The target was the ferredoxin component of the naphthalene 1,2-dioxygenase/salicylate 5-hydroxylase system from Planctomycetota.

Target sequence: MGEWVEVATVGECPPGTLLEAVVGESIVVVANVDGEFYALDGICAHQGGPLASGDLAGCTLTCPWHGWQYDIRTGRQLLSESICQTVYRARESGGTIQIEIPAPS

Starting minibinder: DEEEELEAIELQLEYIRRFLREHPKDFPEDVLRKLRKIHRIMVRVAREGSEERRERLIRLFRKMVRYLKRNAKTKAVKRLYLRVKLYFERELQ

Co-folded model of the target and the binder:
């Protein structure tokens, strides 16, 4: 049902780094945490900051505009009980990073 | 909060300014010129503080989104288009 889209080679996102990808009609931030790939909505819930231009420290993603911090694995804002970036499924396959475009609801 | 919204708009306008400055080769010259013109008008409206400022900025963002959509032929321009579109839809609509 959902479609997997290749967004980069594994080498383009070394461990501890972020990249920005366009997936369908969405901007996605991709993170490599110790060889595991995660993906979130790349537009910060706080007024649209560019998460892929931020900092990744372990599993903590920090937005470059106002310093909001998110758990890259879950999308949850670290100081909020309710604020959560949309999570996308990410995988490595054949040397590429792939992101799933969810089926339209 | 109107103050917070204006700050966010100014951040978006600065992002757009830097993008157009740093990626001129990703646009045909006429497209780049038009985008820079729209952007300059947006900055002027944001600074002037009129009663109609927010409504004028909404109309200008909508114009920018439509123009970027029509001209999103490269990956870079598509990224700018999506960023501006998503901000507009999520925060100003």
């Amino acid at each position: 049902m959902g479609e997997w889209v290749e967004v980069a080679t594994v080498g383009e996102c070394p461990p501890g780094t972020l990249l920005e990808a366009v997936v369908g009609e969405s901007i996605v931030v991709v993170a490599n945490v110790d060889g595991e790939f995660y993906a979130l909505d790349g537009i910060c819930a706080h007024q649209g900051g560019p998460l892929a231009s931020g900092d990744l420290a372990g599993c903590t993603l920090t937005c470059p505009w106002h310093g909001w911090q998110y758990d890259i694995r879950t999308g949850r804002q670290l100081l909020s009980e309710s604020i959560c970036q949309t999570v996308y499924r990410a995988r490595e396959s054949g040397g590429t990073i792939q992101i799933e475009i969810p089926a339209p609801s | 909060d109107e103050e917070e919204e204006l700050e966010a708009i100014e951040l978006q306008l600065e992002y757009i300014r830097r993008f157009l400055r740093e990626h001129p080769k990703d646009f045909p010259e006429d497209v780049l010129r038009k985008l820079r013109k729209i952007h300059r008008i947006m900055v002027r409206v944001a600074r002037e503080g009129s009663e109609e400022r927010r409504e004028r900025l909404i109309r200008l963002f909508r114009k920018m989104v439509r123009y970027l959509k029509r001209n999103a032929k490269t990956k870079a321009v598509k990224r700018l288009y999506l960023r501006v579109k998503l901000y507009f839809e999520r925060e100003l609509q």

Every structure, and every verdict on binding, was computed rather than measured.

Round 1 changed the binder's arginine 83 to tyrosine and arginine 90 to histidine, and the predicted grip was far worse. From helix 4, Arg83 had formed a salt bridge with target Glu20 and a hydrogen bond to the Gly48 backbone, while Arg90 had paired with target Asp41. Losing both positive charges probably hurt, but the variant could not be placed reliably. The starting design remained the template.

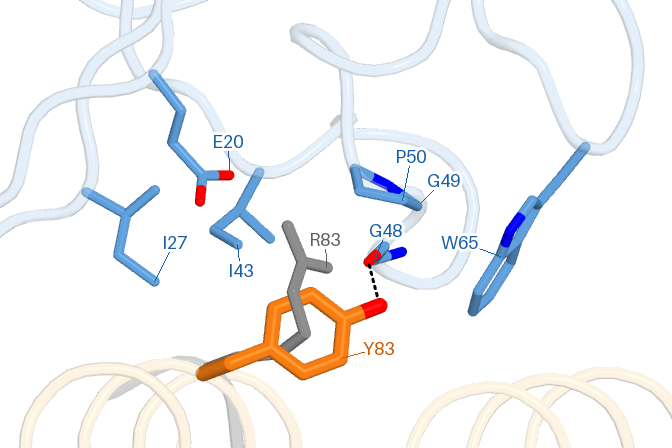
Arginine 83 to tyrosine near target Glu20, Gly48 and Pro50, with the old side chain gray, the new one orange and target residues blue. Dashes in these pictures mark polar contacts in a single prediction; the text counts only contacts that most of the models share.

In round 2, the variant with alanine 8 to serine and leucine 20 to methionine was expected to bind more tightly than the template. On helix 1, Ala8 had rested against target Gln47; serine added a hydrogen bond to it and reached target Trp65. Binder position 20 made no lasting contact either way, though its contribution could not be separated. Both swaps entered the template.

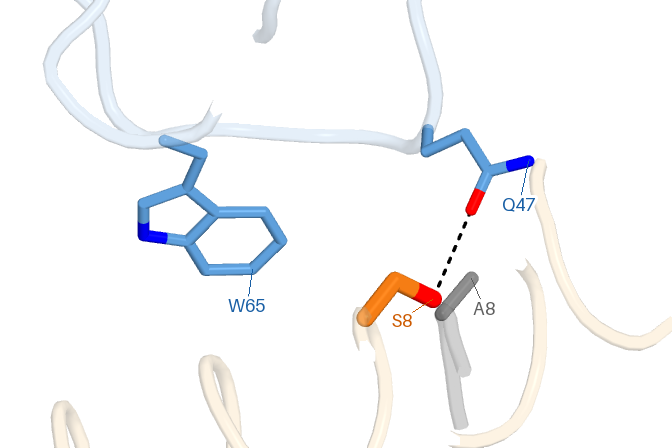
Alanine 8 to serine, beside target Gln47 and Trp65.

The computed binding call for round 3, glutamate 7 to methionine and tyrosine 15 to isoleucine, was a large loss. Tyr15 had lain against target Pro50, a common pairing of rings, whereas isoleucine only grazed target Trp65. Position 7 lost a faint touch on target His66, and binder Arg83 traded target Gly48 and Pro50 for Glu20. Neither swap was kept.

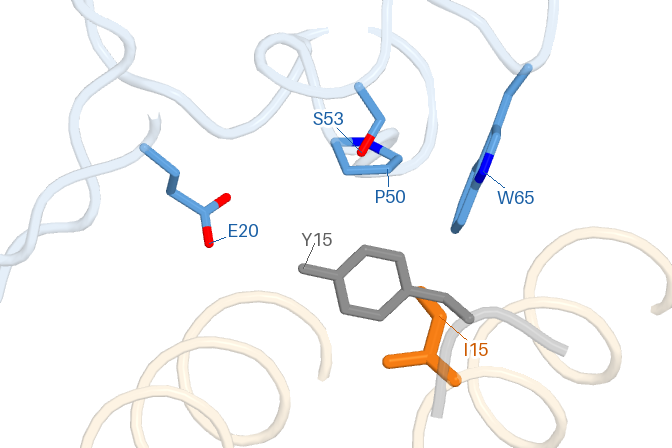
Tyrosine 15 to isoleucine, near target Pro50 and Trp65.

With glutamine 12 to serine and glutamate 91 to glutamine in round 4, the modelled grip was about the same. Ser12 still touched target Trp65, and Gln91 still met target Gln47 and Gly48. Those contacts apparently needed neither glutamine's length nor glutamate's charge. The template stayed unchanged.

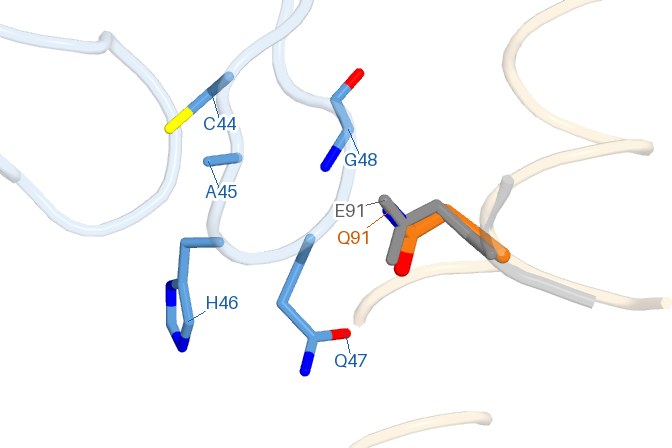
Glutamate 91 to glutamine, beside target Gln47 and Gly48.

Round 5's variant, glutamate 5 to alanine and arginine 79 to methionine, was predicted to bind less tightly than the template. Glu5 had only brushed target Gln47, but Arg79 had formed a salt bridge with target Glu20. Methionine lay against target Glu20, Val22 and Ile27, suggesting that nonpolar contact was a poor substitute for the charge pair. The swaps were dropped.

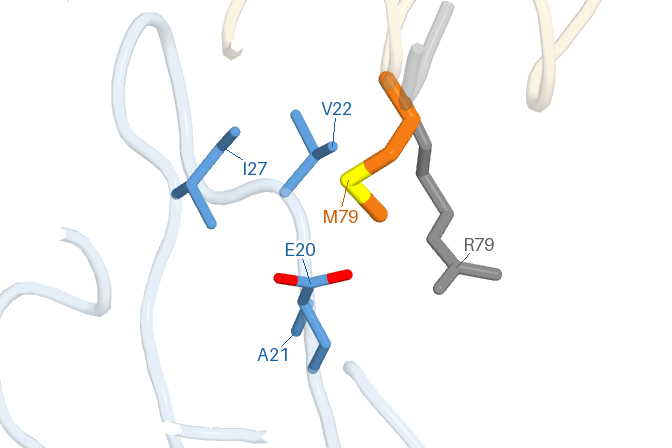
Arginine 79 to methionine, among target Glu20, Val22 and Ile27.

For round 6, glutamine 12 to histidine and arginine 83 to valine, the binding prediction was a large loss. His12 kept target Trp65 and added Gly48. The short Val83, however, touched only target Ile27, giving up arginine's hydrogen bond to the Gly48 backbone and its contact with Pro50. That seemed the likelier cause, and the template stood.

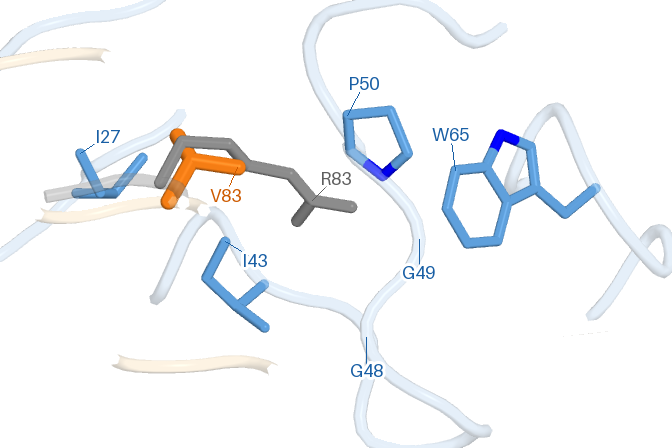
Arginine 83 to valine, near target Ile27, Gly48 and Pro50.

With glutamine 12 to arginine and leucine 86 to phenylalanine, round 7's binder was predicted to grip better. Arg12 stayed against target Trp65 and hydrogen-bonded to both the backbone and side chain of Gln47, a job suited to its several donor groups. Phe86 kept target Ile43 and exchanged Ser26 and Ile27 for Gly48. Elsewhere, binder Lys78 gained target Val22, Gly24 and a salt bridge to Glu25, while binder Arg90 lost its bridge to target Asp41. Either swap could have driven the gain, and both joined the template.

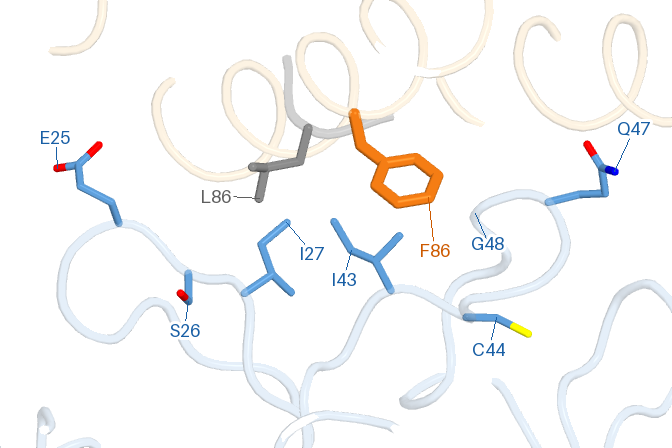
Leucine 86 to phenylalanine, among target Ile27, Ile43 and Gly48.

Round 8's variant, glutamate 7 to leucine and tyrosine 15 to glutamate, was expected to bind far less tightly than the template. Leu7 lost a marginal contact with target His66, while Glu15 touched target Pro50 and Trp65. The contacts alone did not explain the drop, though pressing a negative charge against those rings may have been costly. Both swaps were discarded.

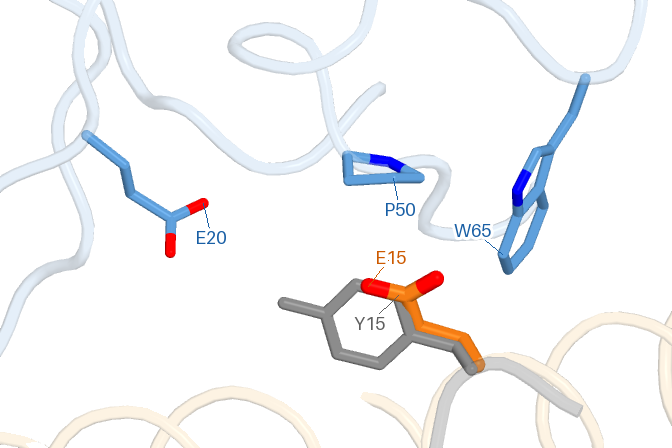
Tyrosine 15 to glutamate, near target Glu20, Pro50 and Trp65.

In round 9, the computed call for glutamate 7 to valine and leucine 82 to threonine was a large loss of binding. Position 7 still skimmed target His66. Leu82 had spread across target Val22, Glu25, Ser26 and Ile27; threonine kept Ile27 and hydrogen-bonded to the Glu25 backbone. Nearby, binder Lys78 lost its hold on the target. The new bond apparently could not repay the lost nonpolar coverage, and the template was retained.

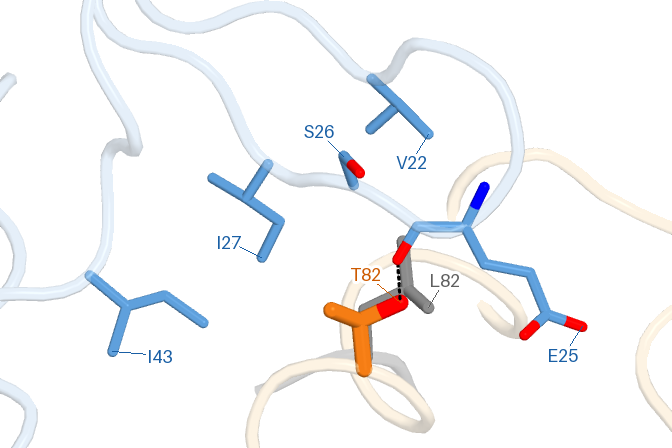
Leucine 82 to threonine, beside target Val22, Glu25 and Ile27.

With tyrosine 15 to methionine and phenylalanine 86 to tyrosine in round 10, the predicted grip was far worse. Tyr15 had covered target Pro50, and Phe86 had covered target Ile43 and Gly48. No dependable bound arrangement emerged, so contacts could not show whether the missing ring or the added hydroxyl mattered more. Neither swap went forward.

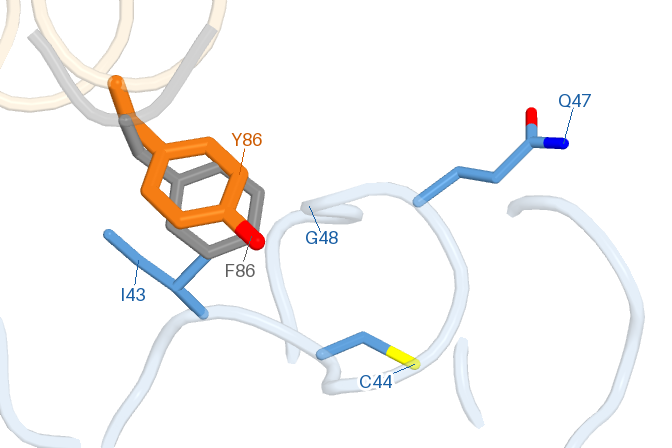
Phenylalanine 86 to tyrosine, near target Ile43 and Gly48.

Round 11's variant, serine 8 to glycine and leucine 11 to methionine, was expected to bind about as well as the template. Glycine, having no side chain, nearly lost touch with target Gln47, while the longer Met11 extended from target Trp65 to His66. The effects may have cancelled, or both may have been small. The template did not change.

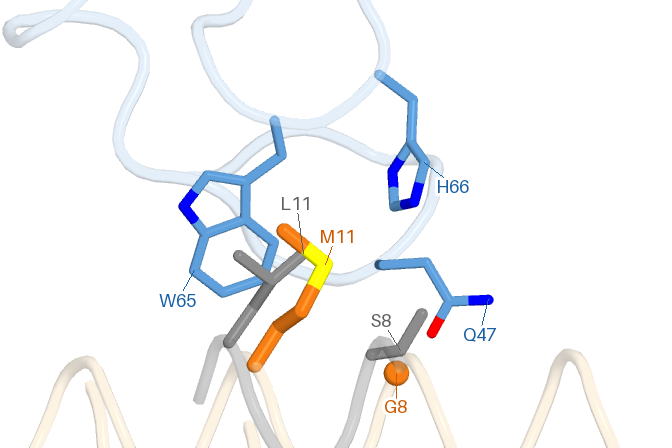
Leucine 11 to methionine and serine 8 to glycine, beside target Gln47, Trp65 and His66.

The modelled binding call for round 12, serine 8 to threonine and arginine 90 to serine, was essentially no change. Thr8 stayed against target Gln47. Ser90 lost arginine's hydrogen bonds to the backbone of target Ala45 and His46, which suggested that those bonds added little here. Again the template stayed.

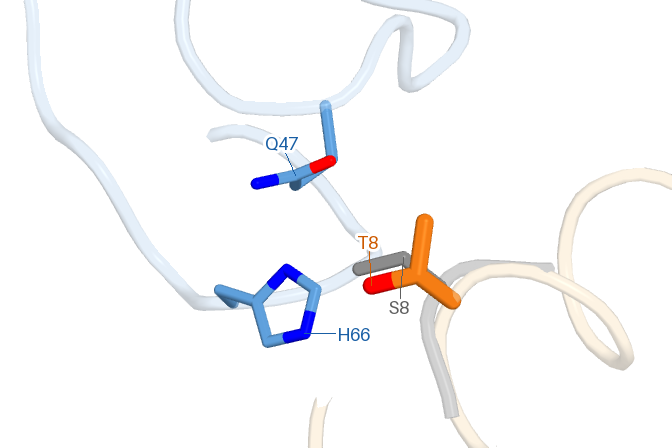
Serine 8 to threonine, near target Gln47 and His66.

With phenylalanine 86 to tryptophan and tyrosine 87 to leucine, round 13's binder was predicted to grip far worse. Trp86 kept target Ile43 and Gly48 and added Gln47. Leu87 still touched target Gly48 and Trp65, but lacked the hydroxyl for tyrosine's hydrogen bond to the Gly48 backbone. That missing bond was a plausible cause, though the pair left it uncertain. The variant was set aside.

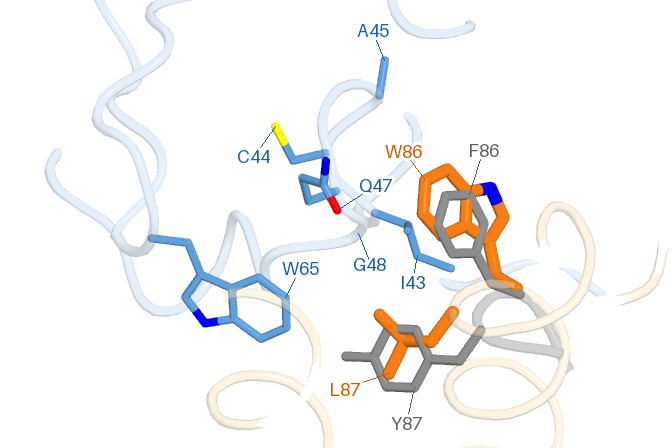
Phenylalanine 86 to tryptophan and tyrosine 87 to leucine, among target Ile43, Gln47, Gly48 and Trp65.

Round 14's variant, arginine 12 to lysine and phenylalanine 86 to methionine, was expected to bind far less tightly than the template. Lys12 preserved the charge and the bond to target Gln47's backbone, but missed its side chain. Met86 held target Ile43 without reaching Gly48, and binder Lys78 lost its contacts too. Slender side chains seemed poor replacements for broad, flat groups, and neither was kept.

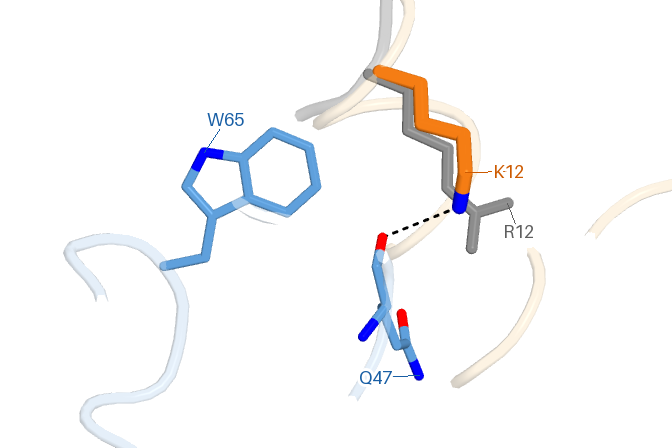
Arginine 12 to lysine, beside target Gln47 and Trp65.

For round 15, serine 8 to alanine and glutamate 91 to glutamine, the computed binding call was a gain. Position 8, back to its original residue, still rested on target Gln47, and position 91 had no stable contact before or after. Binder Glu7 gained a hydrogen bond to target His66 as binder Glu4 lost one to target His46. These shifts did not clearly explain the gain. Both swaps entered the template.

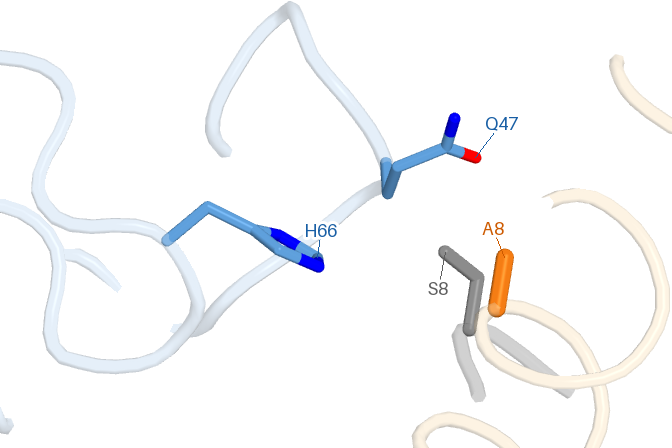
Serine 8 to alanine, near target Gln47 and His66.

With leucine 11 to methionine and phenylalanine 86 to tryptophan in round 16, the modelled grip was better. Met11 added target His66 to its contact with Trp65, and the larger ring of Trp86 covered target Gln47 as well as Ile43 and Gly48. Neither swap was tested alone, but tryptophan's acceptance here pointed toward the removal of Tyr87 as round 13's problem. Both were kept.

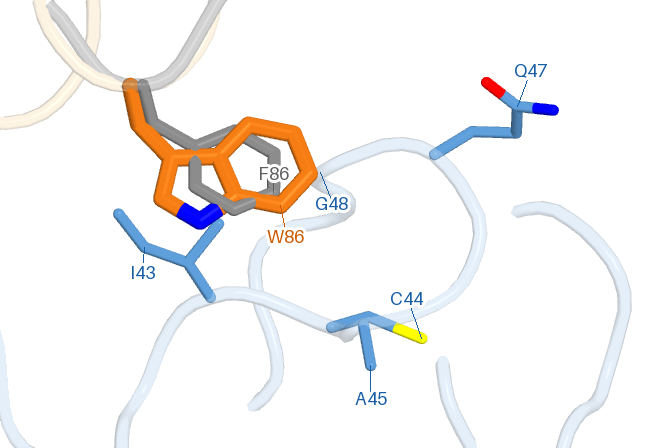
Phenylalanine 86 to tryptophan, among target Ile43, Gln47 and Gly48.

That design was the best overall, predicted to bind far better than the start, with a confidently modelled interface. It differed from the starting binder at Met11, Arg12, Met20, Trp86 and Gln91.

Final sequence: DEEEELEAIEMRLEYIRRFMREHPKDFPEDVLRKLRKIHRIMVRVAREGSEERRERLIRLFRKMVRYLKRNAKTKAVKRLYLRVKWYFERQLQ

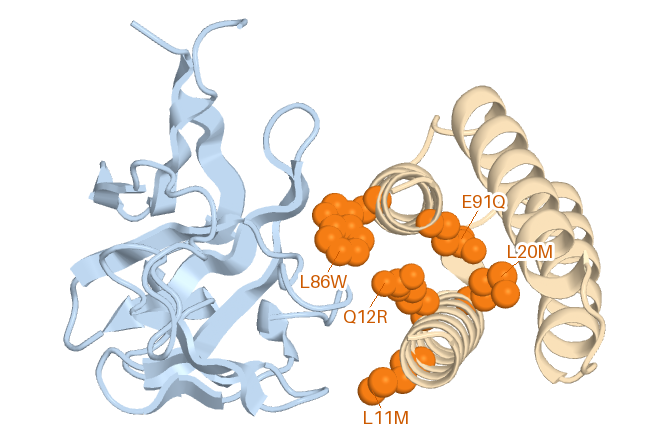
The final complex, with the target pale blue, the binder pale orange and side chains that differ from the start as orange spheres.

On binder helix 1, the predictions favored arginine at 12 to hydrogen-bond with target Gln47, methionine at 11 across target Trp65 and His66, tyrosine at 15 against target Pro50, and a small residue at 8. On helix 4, they favored arginines at 79 and 83 facing target Glu20, leucine at 82 over target Val22 and Ile27, and tryptophan or phenylalanine at 86 against target Ile43. Binder Arg83 and Tyr87 both supplied hydrogen bonds to the target's Gly48 backbone, and the never-swapped Lys78 paired with target Glu25.

Binder positions 8, 90 and 91 appeared more forgiving. Although swaps always came in pairs, the predictions argued against removing the positive charges facing target Glu20, replacing the binder's tyrosines at 15 and 87, or putting a small polar side chain at 82.